The target is a plasmid stabilization protein from Hymenobacter, possibly a single domain of it.

Target sequence: MAKITFTLGARDDLHQLHEYLTQTSPAYAERLLDKIISRVDALHQFPQMGWTLPEAPGDQLLRELLEGSYRIIYEVLPNDRILILKIHHTSRPLPDLSQL

The starting design is a 93-residue minibinder: NSKEEKEREKYQEIKRFYSELMFDLYEYFLEIKESEGALEELREKFEELLDEIRNYAKELGISPEILEEVEKNMRMLYEEMKEVLEKFLRKKQ

Modelled complex:
């Protein structure tokens, strides 16, 4: 099974998302984060489940999972490794991922 | 440009629908993986989902190039699930 690692940036994204949503509804915030983690958890068995990101320059290593309006950006690395790079609301521009 | 915006909306929508279908397939896989007919059940579900995305792509007016990429990704996941089931059933034997 693939080994999943969250970057510091992705962990920060989850933390900020939880804090932001908890101000309105702690229960909704927890359910959303649980759904996001559940989507990521599928990658242990199926690393290529996500959609390829055309924004990556000529490289098809970057992929995304969708949960509602949130994008979970990840990379499939050699030796059964997966790196979660960013959790990002679909209404916002995708950041420059080449610097991650 | 209204035309470019509509094409972007279609692309975003088919990606959203793809994600929903693939997680439906994953949840179904978890449900059936220990059943005697798991390989056939997985195949039938996959064909059903493939028909669903094809019909939705037609409804949205998705280009043949995008649909081809969608179907390629769907088939790759299905083949991975088949491999996992075959290994799992071998261990249960």
């Amino acid at each position: 099974m693939a080994k999943i690692t969250f970057t510091l940036g992705a962990r920060d994204d989850l933390h900020q998302l939880h804090e932001y949503l908890t101000q309105t509804s702690p229960a909704y915030a927890e359910r959303l984060l649980d759904k996001i983690i559940s989507r990521v958890d599928a990658l242990h068995q199926f690393p290529q489940m996500g959609w390829t990101l055309p924004e990556a320059p000529g490289d098809q290593l970057l992929r995304e999972l969708l949960e509602g309006s949130y994008r979970i950006i990840y990379e499939v690395l050699p030796n059964d490794r997966i790196l979660i790079l960013k959790i990002h609301h679909t209404s916002r521009p995708l950041p420059d991922l080449s610097q991650l | 440009n209204s035309k470019e915006e509509k094409e972007r909306e279609k692309y975003q929508e088919i990606k959203r629908f793809y994600s929903e279908l693939m997680f439906d397939l994953y949840e179904y896989f978890l449900e059936i993986k220990e059943s005697e007919g798991a390989l056939e059940e997985l195949r039938e579900k996959f064909e059903e989902l493939l028909d669903e995305i094809r019909n939705y792509a037609k409804e949205l007016g998705i280009s043949p190039e995008i649909l081809e990429e969608v179907e390629k990704n769907m088939r790759m996941l299905y083949e991975e699930m088949k491999e996992v089931l075959e290994k799992f059933l071998r261990k249960k034997q």

The site spans helix, loop and strand, and includes the target's hydrophobic Phe46, Met49, Trp51, Leu65 and Leu66. The binder meets it with its first and third helices. All structures and binding effects here are inferred by computation, not observed in experiments. Each candidate is made from the parent, the best design so far, and its mutations carry forward only if it becomes the new parent.

Problem: In the binder's first helix, Tyr11 hydrogen-bonds to target Trp51, and Arg16 grazes target Leu66. Is binding enhanced by mutating Tyr11 to Asn and Arg16 to Met?

Solution: No, predicted binding is essentially unaltered. Asn11 loses touch with the target while Met16 rests on target Leu66, so loss and gain may cancel.

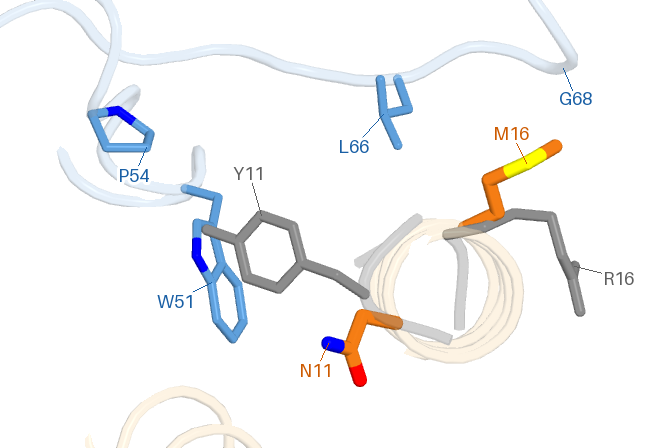
Tyr11 to Asn and Arg16 to Met near target Trp51 and Leu66, with old side chains gray, new ones orange and target residues blue. In every panel, a dashed line is a polar contact in that particular model; the discussion ignores those that don't recur across predictions.

Problem: Binder Tyr18 lies against target Trp51 and hydrogen-bonds to the target backbone at Met49, while Ser19 bonds to that backbone at Leu66. Can a candidate with Tyr18 to His and Ser19 to Asn out-bind the parent?

Solution: Yes, it is predicted to, and it becomes the parent. His18 keeps the ring contact but loses its hydrogen bond, and Asn19 keeps serine's contacts. These contacts do not explain the gain.

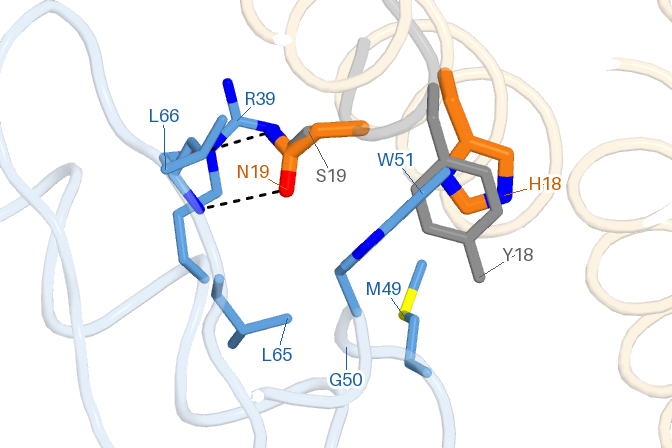
Tyr18 to His and Ser19 to Asn near target Met49, Trp51 and Leu66.

Problem: Binder Phe23 nestles among target Arg39, Ala42, Met49 and Leu65. Is the interaction likely to be reinforced by Phe23 to Tyr?

Solution: No, the model suggests it is undermined. Tyr23 reaches target Ser38 but leaves Ala42 and Leu65. The added hydroxyl probably fits this largely nonpolar pocket poorly.

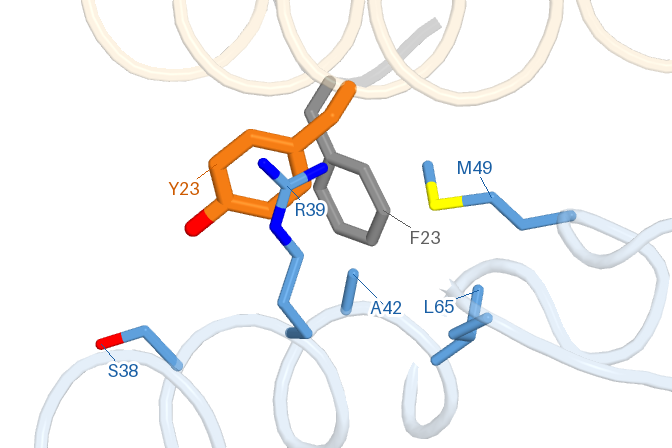
Phe23 to Tyr among target Ser38, Ala42 and Leu65.

Problem: Binder Phe29 leans on target Phe46, and Leu30 brushes target Gln45. Do Phe29 to Val and Leu30 to Val make the binder stickier?

Solution: No, it is modelled as less sticky, despite new third-helix contacts. Neither valine holds the target, probably because valine is short, and its branching also suits helices poorly.

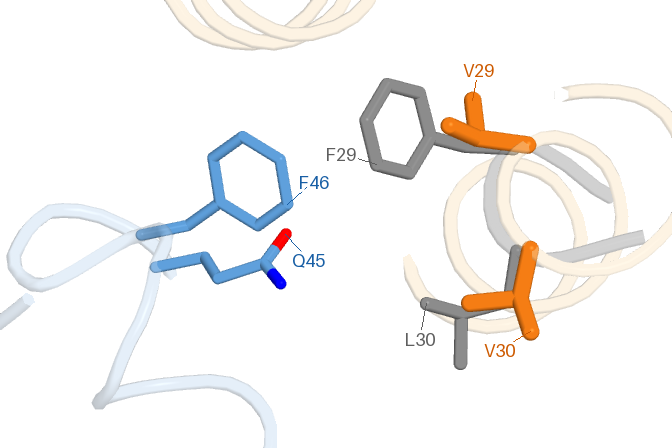
Phe29 to Val and Leu30 to Val beside target Gln45 and Phe46.

Problem: Binder Phe23 reaches target Leu65 in its pocket, while Glu27 has no steady partner. Is binding enhanced by Phe23 to Trp with Glu27 to Trp?

Solution: No, predicted binding is diminished. Trp23 keeps the other pocket contacts but misses target Leu65, and Trp27 finds no partner. The larger ring may seat poorly, though the mutations are not tested separately.

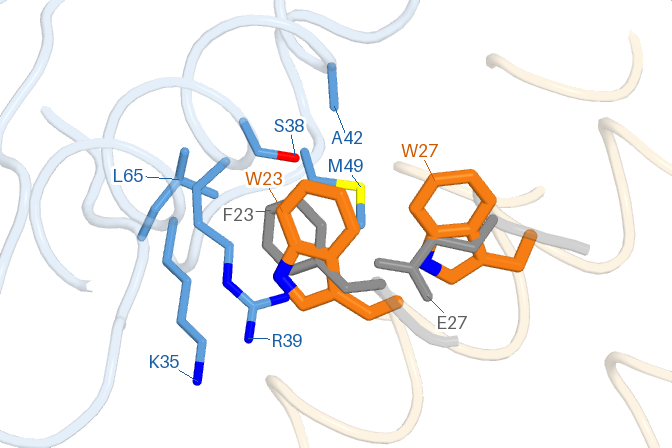
Phe23 to Trp and Glu27 to Trp near target Arg39, Met49 and Leu65.

Problem: Binder Phe29 touches target Phe46, loop residue Ser35 makes no lasting contact, and third-helix Glu69 skims target Trp51. Can a candidate with Phe29 to Tyr, Ser35 to Lys and Glu69 to His out-bind the parent?

Solution: Yes, in the model it can, and it becomes the parent. His69 lies against target Trp51 and hydrogen-bonds to target Thr52, Tyr29 keeps its partner, and Lys35 stays free. Binder Glu80 also gains bonds to target Gln48. The new polar links plausibly help, but no single mutation can be credited.

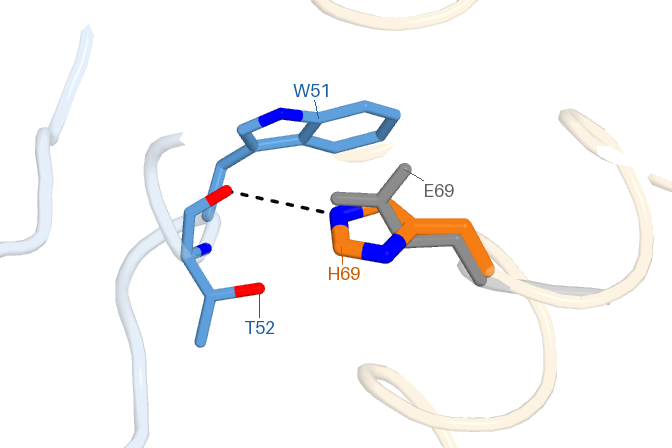
Glu69 to His beside target Trp51 and Thr52, with the old binder laid onto the new pose.

Problem: Binder Arg8 has no stable contact, and Met76 grazes target Gln48, Thr52 and Arg63. Is the interaction likely to be reinforced by Arg8 to Phe and Met76 to Tyr?

Solution: No, it is expected to be undermined. Phe8 meets target Leu94 and Tyr76 hydrogen-bonds to target Gln48, but binder Glu80 loses its bonds to that glutamine, and binder His69 loses one to target Thr52. The new contacts may displace better ones.

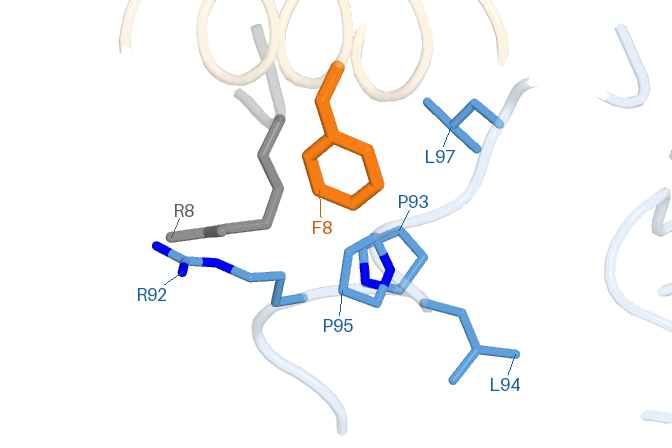
Arg8 to Phe near target Pro93, Leu94 and Pro95.

Problem: In the binder's third helix, Leu77 presses against target Phe46 and Met49. Does Leu77 to Gly make the binder stickier?

Solution: Yes, it is predicted to be stickier, and Gly77 is kept. Glycine only brushes target Gln48, binder Met81 now reaches target Met49, and binder Glu80 keeps only its backbone bond to target Gln48. Removing bulk may let neighbors settle, although glycine usually destabilizes helices.

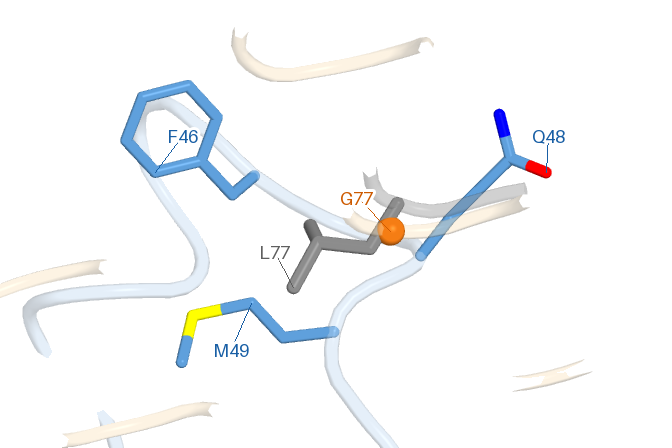
Leu77 to Gly beside target Phe46, Gln48 and Met49.

Problem: Binder Arg16 and Asn19 contact target Leu66, and His18 contacts target Trp51. Is binding enhanced by Arg16 to Tyr, His18 to Gln and Asn19 to Leu?

Solution: No, predicted binding is greatly diminished, and no reliable bound arrangement emerges. Leucine's side chain cannot replace asparagine's hydrogen bond, which is one possible cause.

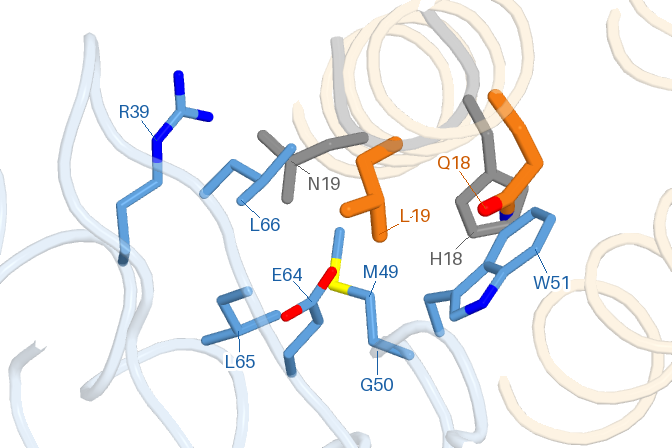
His18 to Gln and Asn19 to Leu near target Trp51 and Leu66.

Problem: Binder Tyr26 covers target Ala42, Phe46 and Met49, and Tyr29 also touches that phenylalanine. Can a candidate with Tyr26 to His and Tyr29 to His out-bind the parent?

Solution: No, it is computed to fall short. Both histidines touch target Phe46, but His26 misses target Ala42. Smaller, more polar rings probably cover this greasy patch less well.

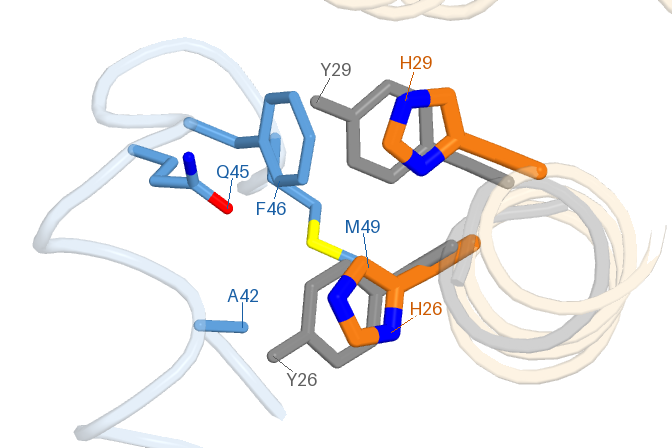
Tyr26 to His and Tyr29 to His near target Ala42, Phe46 and Met49.

Problem: Binder Lys15 forms a salt bridge with target Glu64, and Glu80 bonds to the target backbone at Gln48. Is the interaction likely to be reinforced by Lys15 to Glu and Glu80 to Tyr?

Solution: No, it is predicted to weaken. Glu15 puts negative charge beside target Glu64, while Tyr80 gains contact with target Pro47 but forfeits the hydrogen bond. Either change could be responsible.

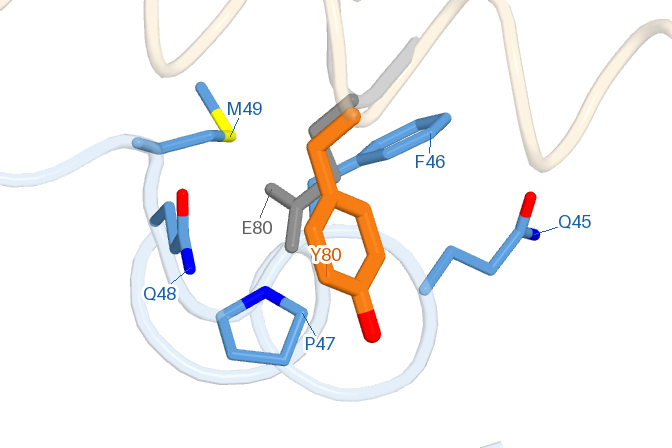
Glu80 to Tyr beside target Phe46, Pro47 and Gln48.

Problem: Binder Lys72 has no steady partner, while Asn73 hydrogen-bonds to the backbone and side chain of target Thr52. Do Lys72 to Arg and Asn73 to Asp make the binder stickier?

Solution: Yes, it is modelled as stickier, and both mutations carry forward. Arg72 stays free, while Asp73 keeps the bonds and sits snugly against the threonine. A charged carboxylate may accept those bonds more strongly, though its effect is not isolated.

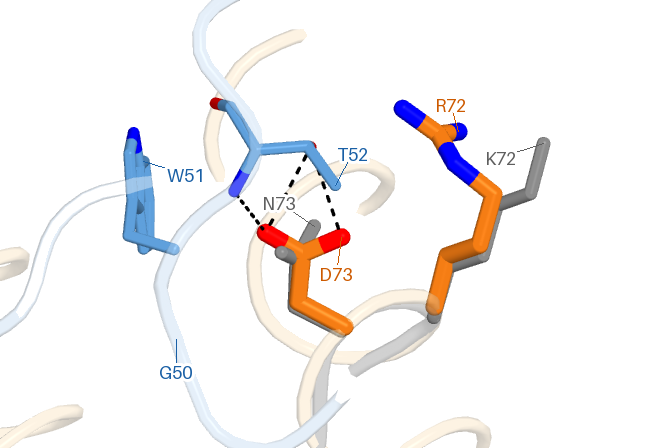
Lys72 to Arg and Asn73 to Asp near target Trp51 and Thr52.

Problem: Binder Asn19 and Glu80 bond to the target backbone at Leu66 and Gln48, respectively. Is binding enhanced by Asn19 to Phe with Glu80 to Thr?

Solution: No, computed binding is sharply diminished. Phe19 spreads over target Gly50, Trp51, Leu65 and Leu66, and Thr80 touches only target Phe46. Both bonds vanish and the binder shifts, also losing bonds to target Thr52. The bulky ring may push it out of place.

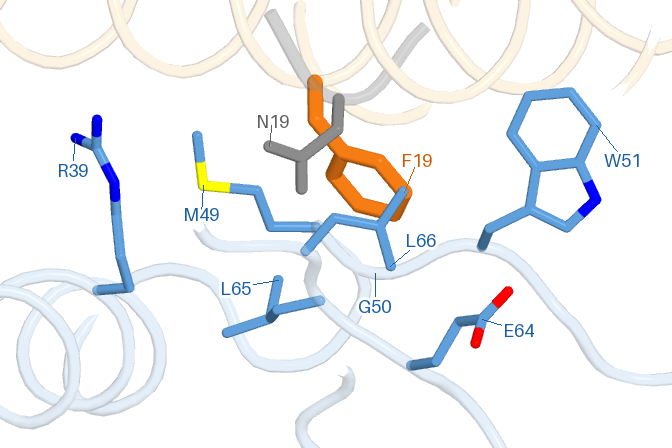
Asn19 to Phe among target Gly50, Trp51, Leu65 and Leu66.

Problem: Binder Tyr26 rests on target Ala42, Phe46 and Met49. Can the Tyr26 to Leu candidate out-bind the parent?

Solution: No, the prediction is a tie. Leu26 gives up target Ala42 but retains Phe46 and Met49, suggesting that hydrophobic cover matters more here than an aromatic ring.

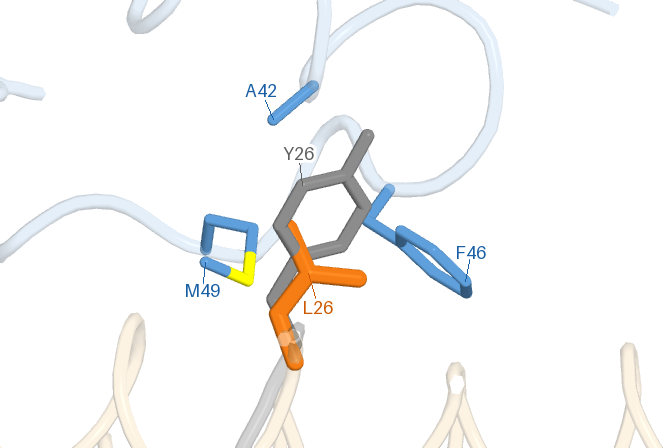
Tyr26 to Leu beside target Ala42, Phe46 and Met49.

Problem: Binder Gln12 makes no lasting contact, while Glu80 lies against target Phe46 and bonds to target Gln48. Is the interaction likely to be reinforced by Gln12 to Glu and Glu80 to Ala?

Solution: No, the model has it undermined. Glu12 gains a salt bridge to target Arg71, but Ala80 scarcely reaches the target. The lost bond and packing probably outweigh the new bridge.

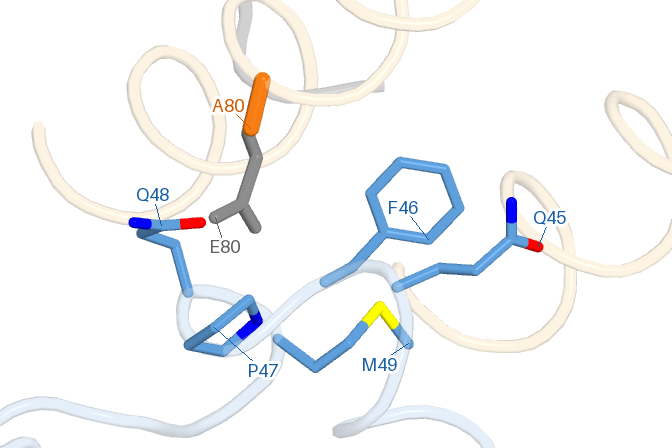
Glu80 to Ala near target Phe46 and Gln48.

Problem: Binder Tyr11 hydrogen-bonds to target Trp51, and Phe23 fills the pocket by target Leu65. Do Tyr11 to Phe and Phe23 to Val make the binder stickier?

Solution: No, it is predicted to be far less sticky. Phe11 still touches the tryptophan but cannot make the bond, and Val23 reaches only target Arg39. The underfilled pocket is the likelier cause, since an earlier candidate loses the Tyr11 bond and ties.

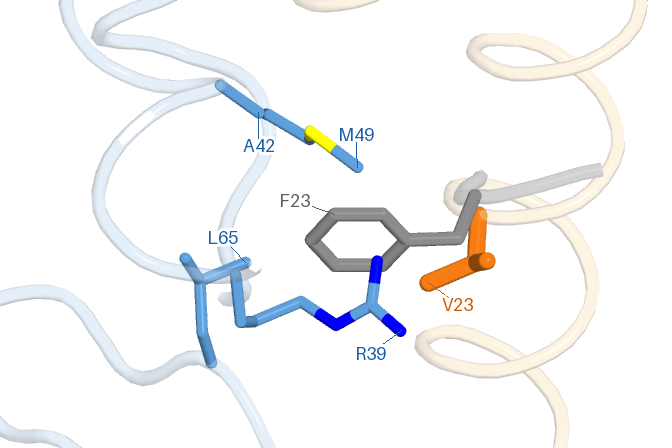
Phe23 to Val among target Arg39, Ala42, Met49 and Leu65.

Problem: Binder Lys15 pairs with target Glu64, Phe23 occupies its pocket, and Asp73 bonds to target Thr52. Is binding enhanced by Lys15 to Arg, Phe23 to Asp and Asp73 to Arg?

Solution: No, predicted binding is greatly diminished, and the binder cannot be placed with confidence. Putting charge in a nonpolar pocket and removing a hydrogen-bond acceptor are both plausible causes.

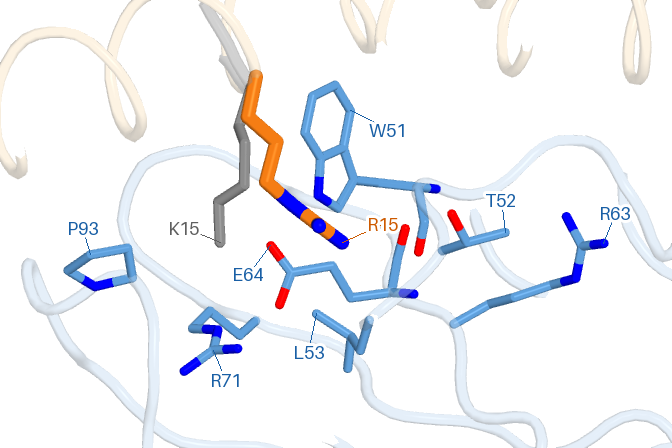
Lys15 to Arg near target Trp51, Glu64 and Arg71, with the candidate laid onto the parent's pose.

Problem: Binder Arg8 lacks a steady partner, and Asn19 bonds to the target backbone at Leu66. Can a candidate with Arg8 to Ala and Asn19 to Pro out-bind the parent?

Solution: No, it is expected to fall far short, and no trustworthy complex emerges. Proline cannot donate a hydrogen bond and probably distorts the first helix.

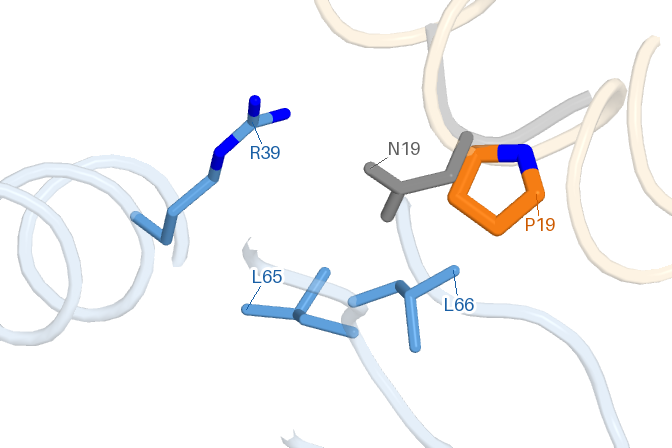
Asn19 to Pro near target Leu65 and Leu66.

The best design carries Tyr18 to His, Ser19 to Asn, Phe29 to Tyr, Ser35 to Lys, Glu69 to His, Lys72 to Arg, Asn73 to Asp and Leu77 to Gly. It is predicted to bind far better than the start, through a confidently modelled interface.

Final sequence: NSKEEKEREKYQEIKRFHNELMFDLYEYYLEIKEKEGALEELREKFEELLDEIRNYAKELGISPEILEHVERDMRMGYEEMKEVLEKFLRKKQ

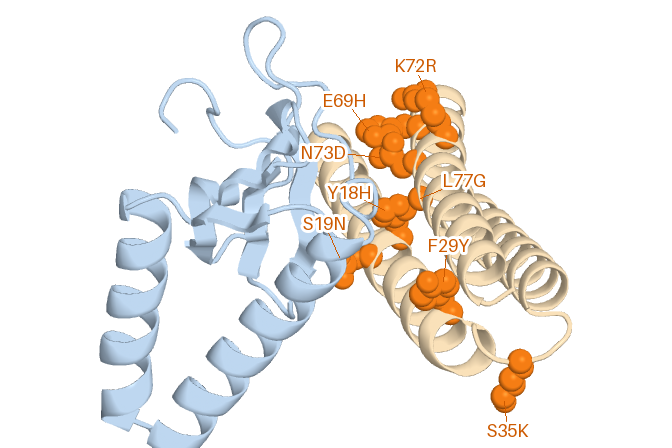
The final complex, with the target pale blue, the binder pale orange and side chains that differ from the start as orange spheres.

The predictions favor a hydrophobic center flanked by well-placed polar contacts. At binder position 23, phenylalanine fares best, and it alone is seen to reach target Leu65. Tyrosine or leucine at 26 and a phenylalanine or tyrosine at 29 cover target Phe46, while glycine at 77 appears to leave room for binder Met81. Binder Tyr11, Lys15, His18, His69 and Val70 surround target Trp51.

Among polar contacts, the predictions favor a positive residue at binder position 15 facing target Glu64, a small hydrogen-bonding residue at 19, histidine at 69 and aspartate at 73 beside target Thr52, and glutamate at 80 reaching the target backbone at Gln48. Mostly on the evidence of combined mutations, they discourage resizing Phe23 or making it polar, placing hydrophobic bulk or proline at 19, shrinking 29, reversing the charge at 15 or 73, and trading the Glu80 backbone bond for new contacts.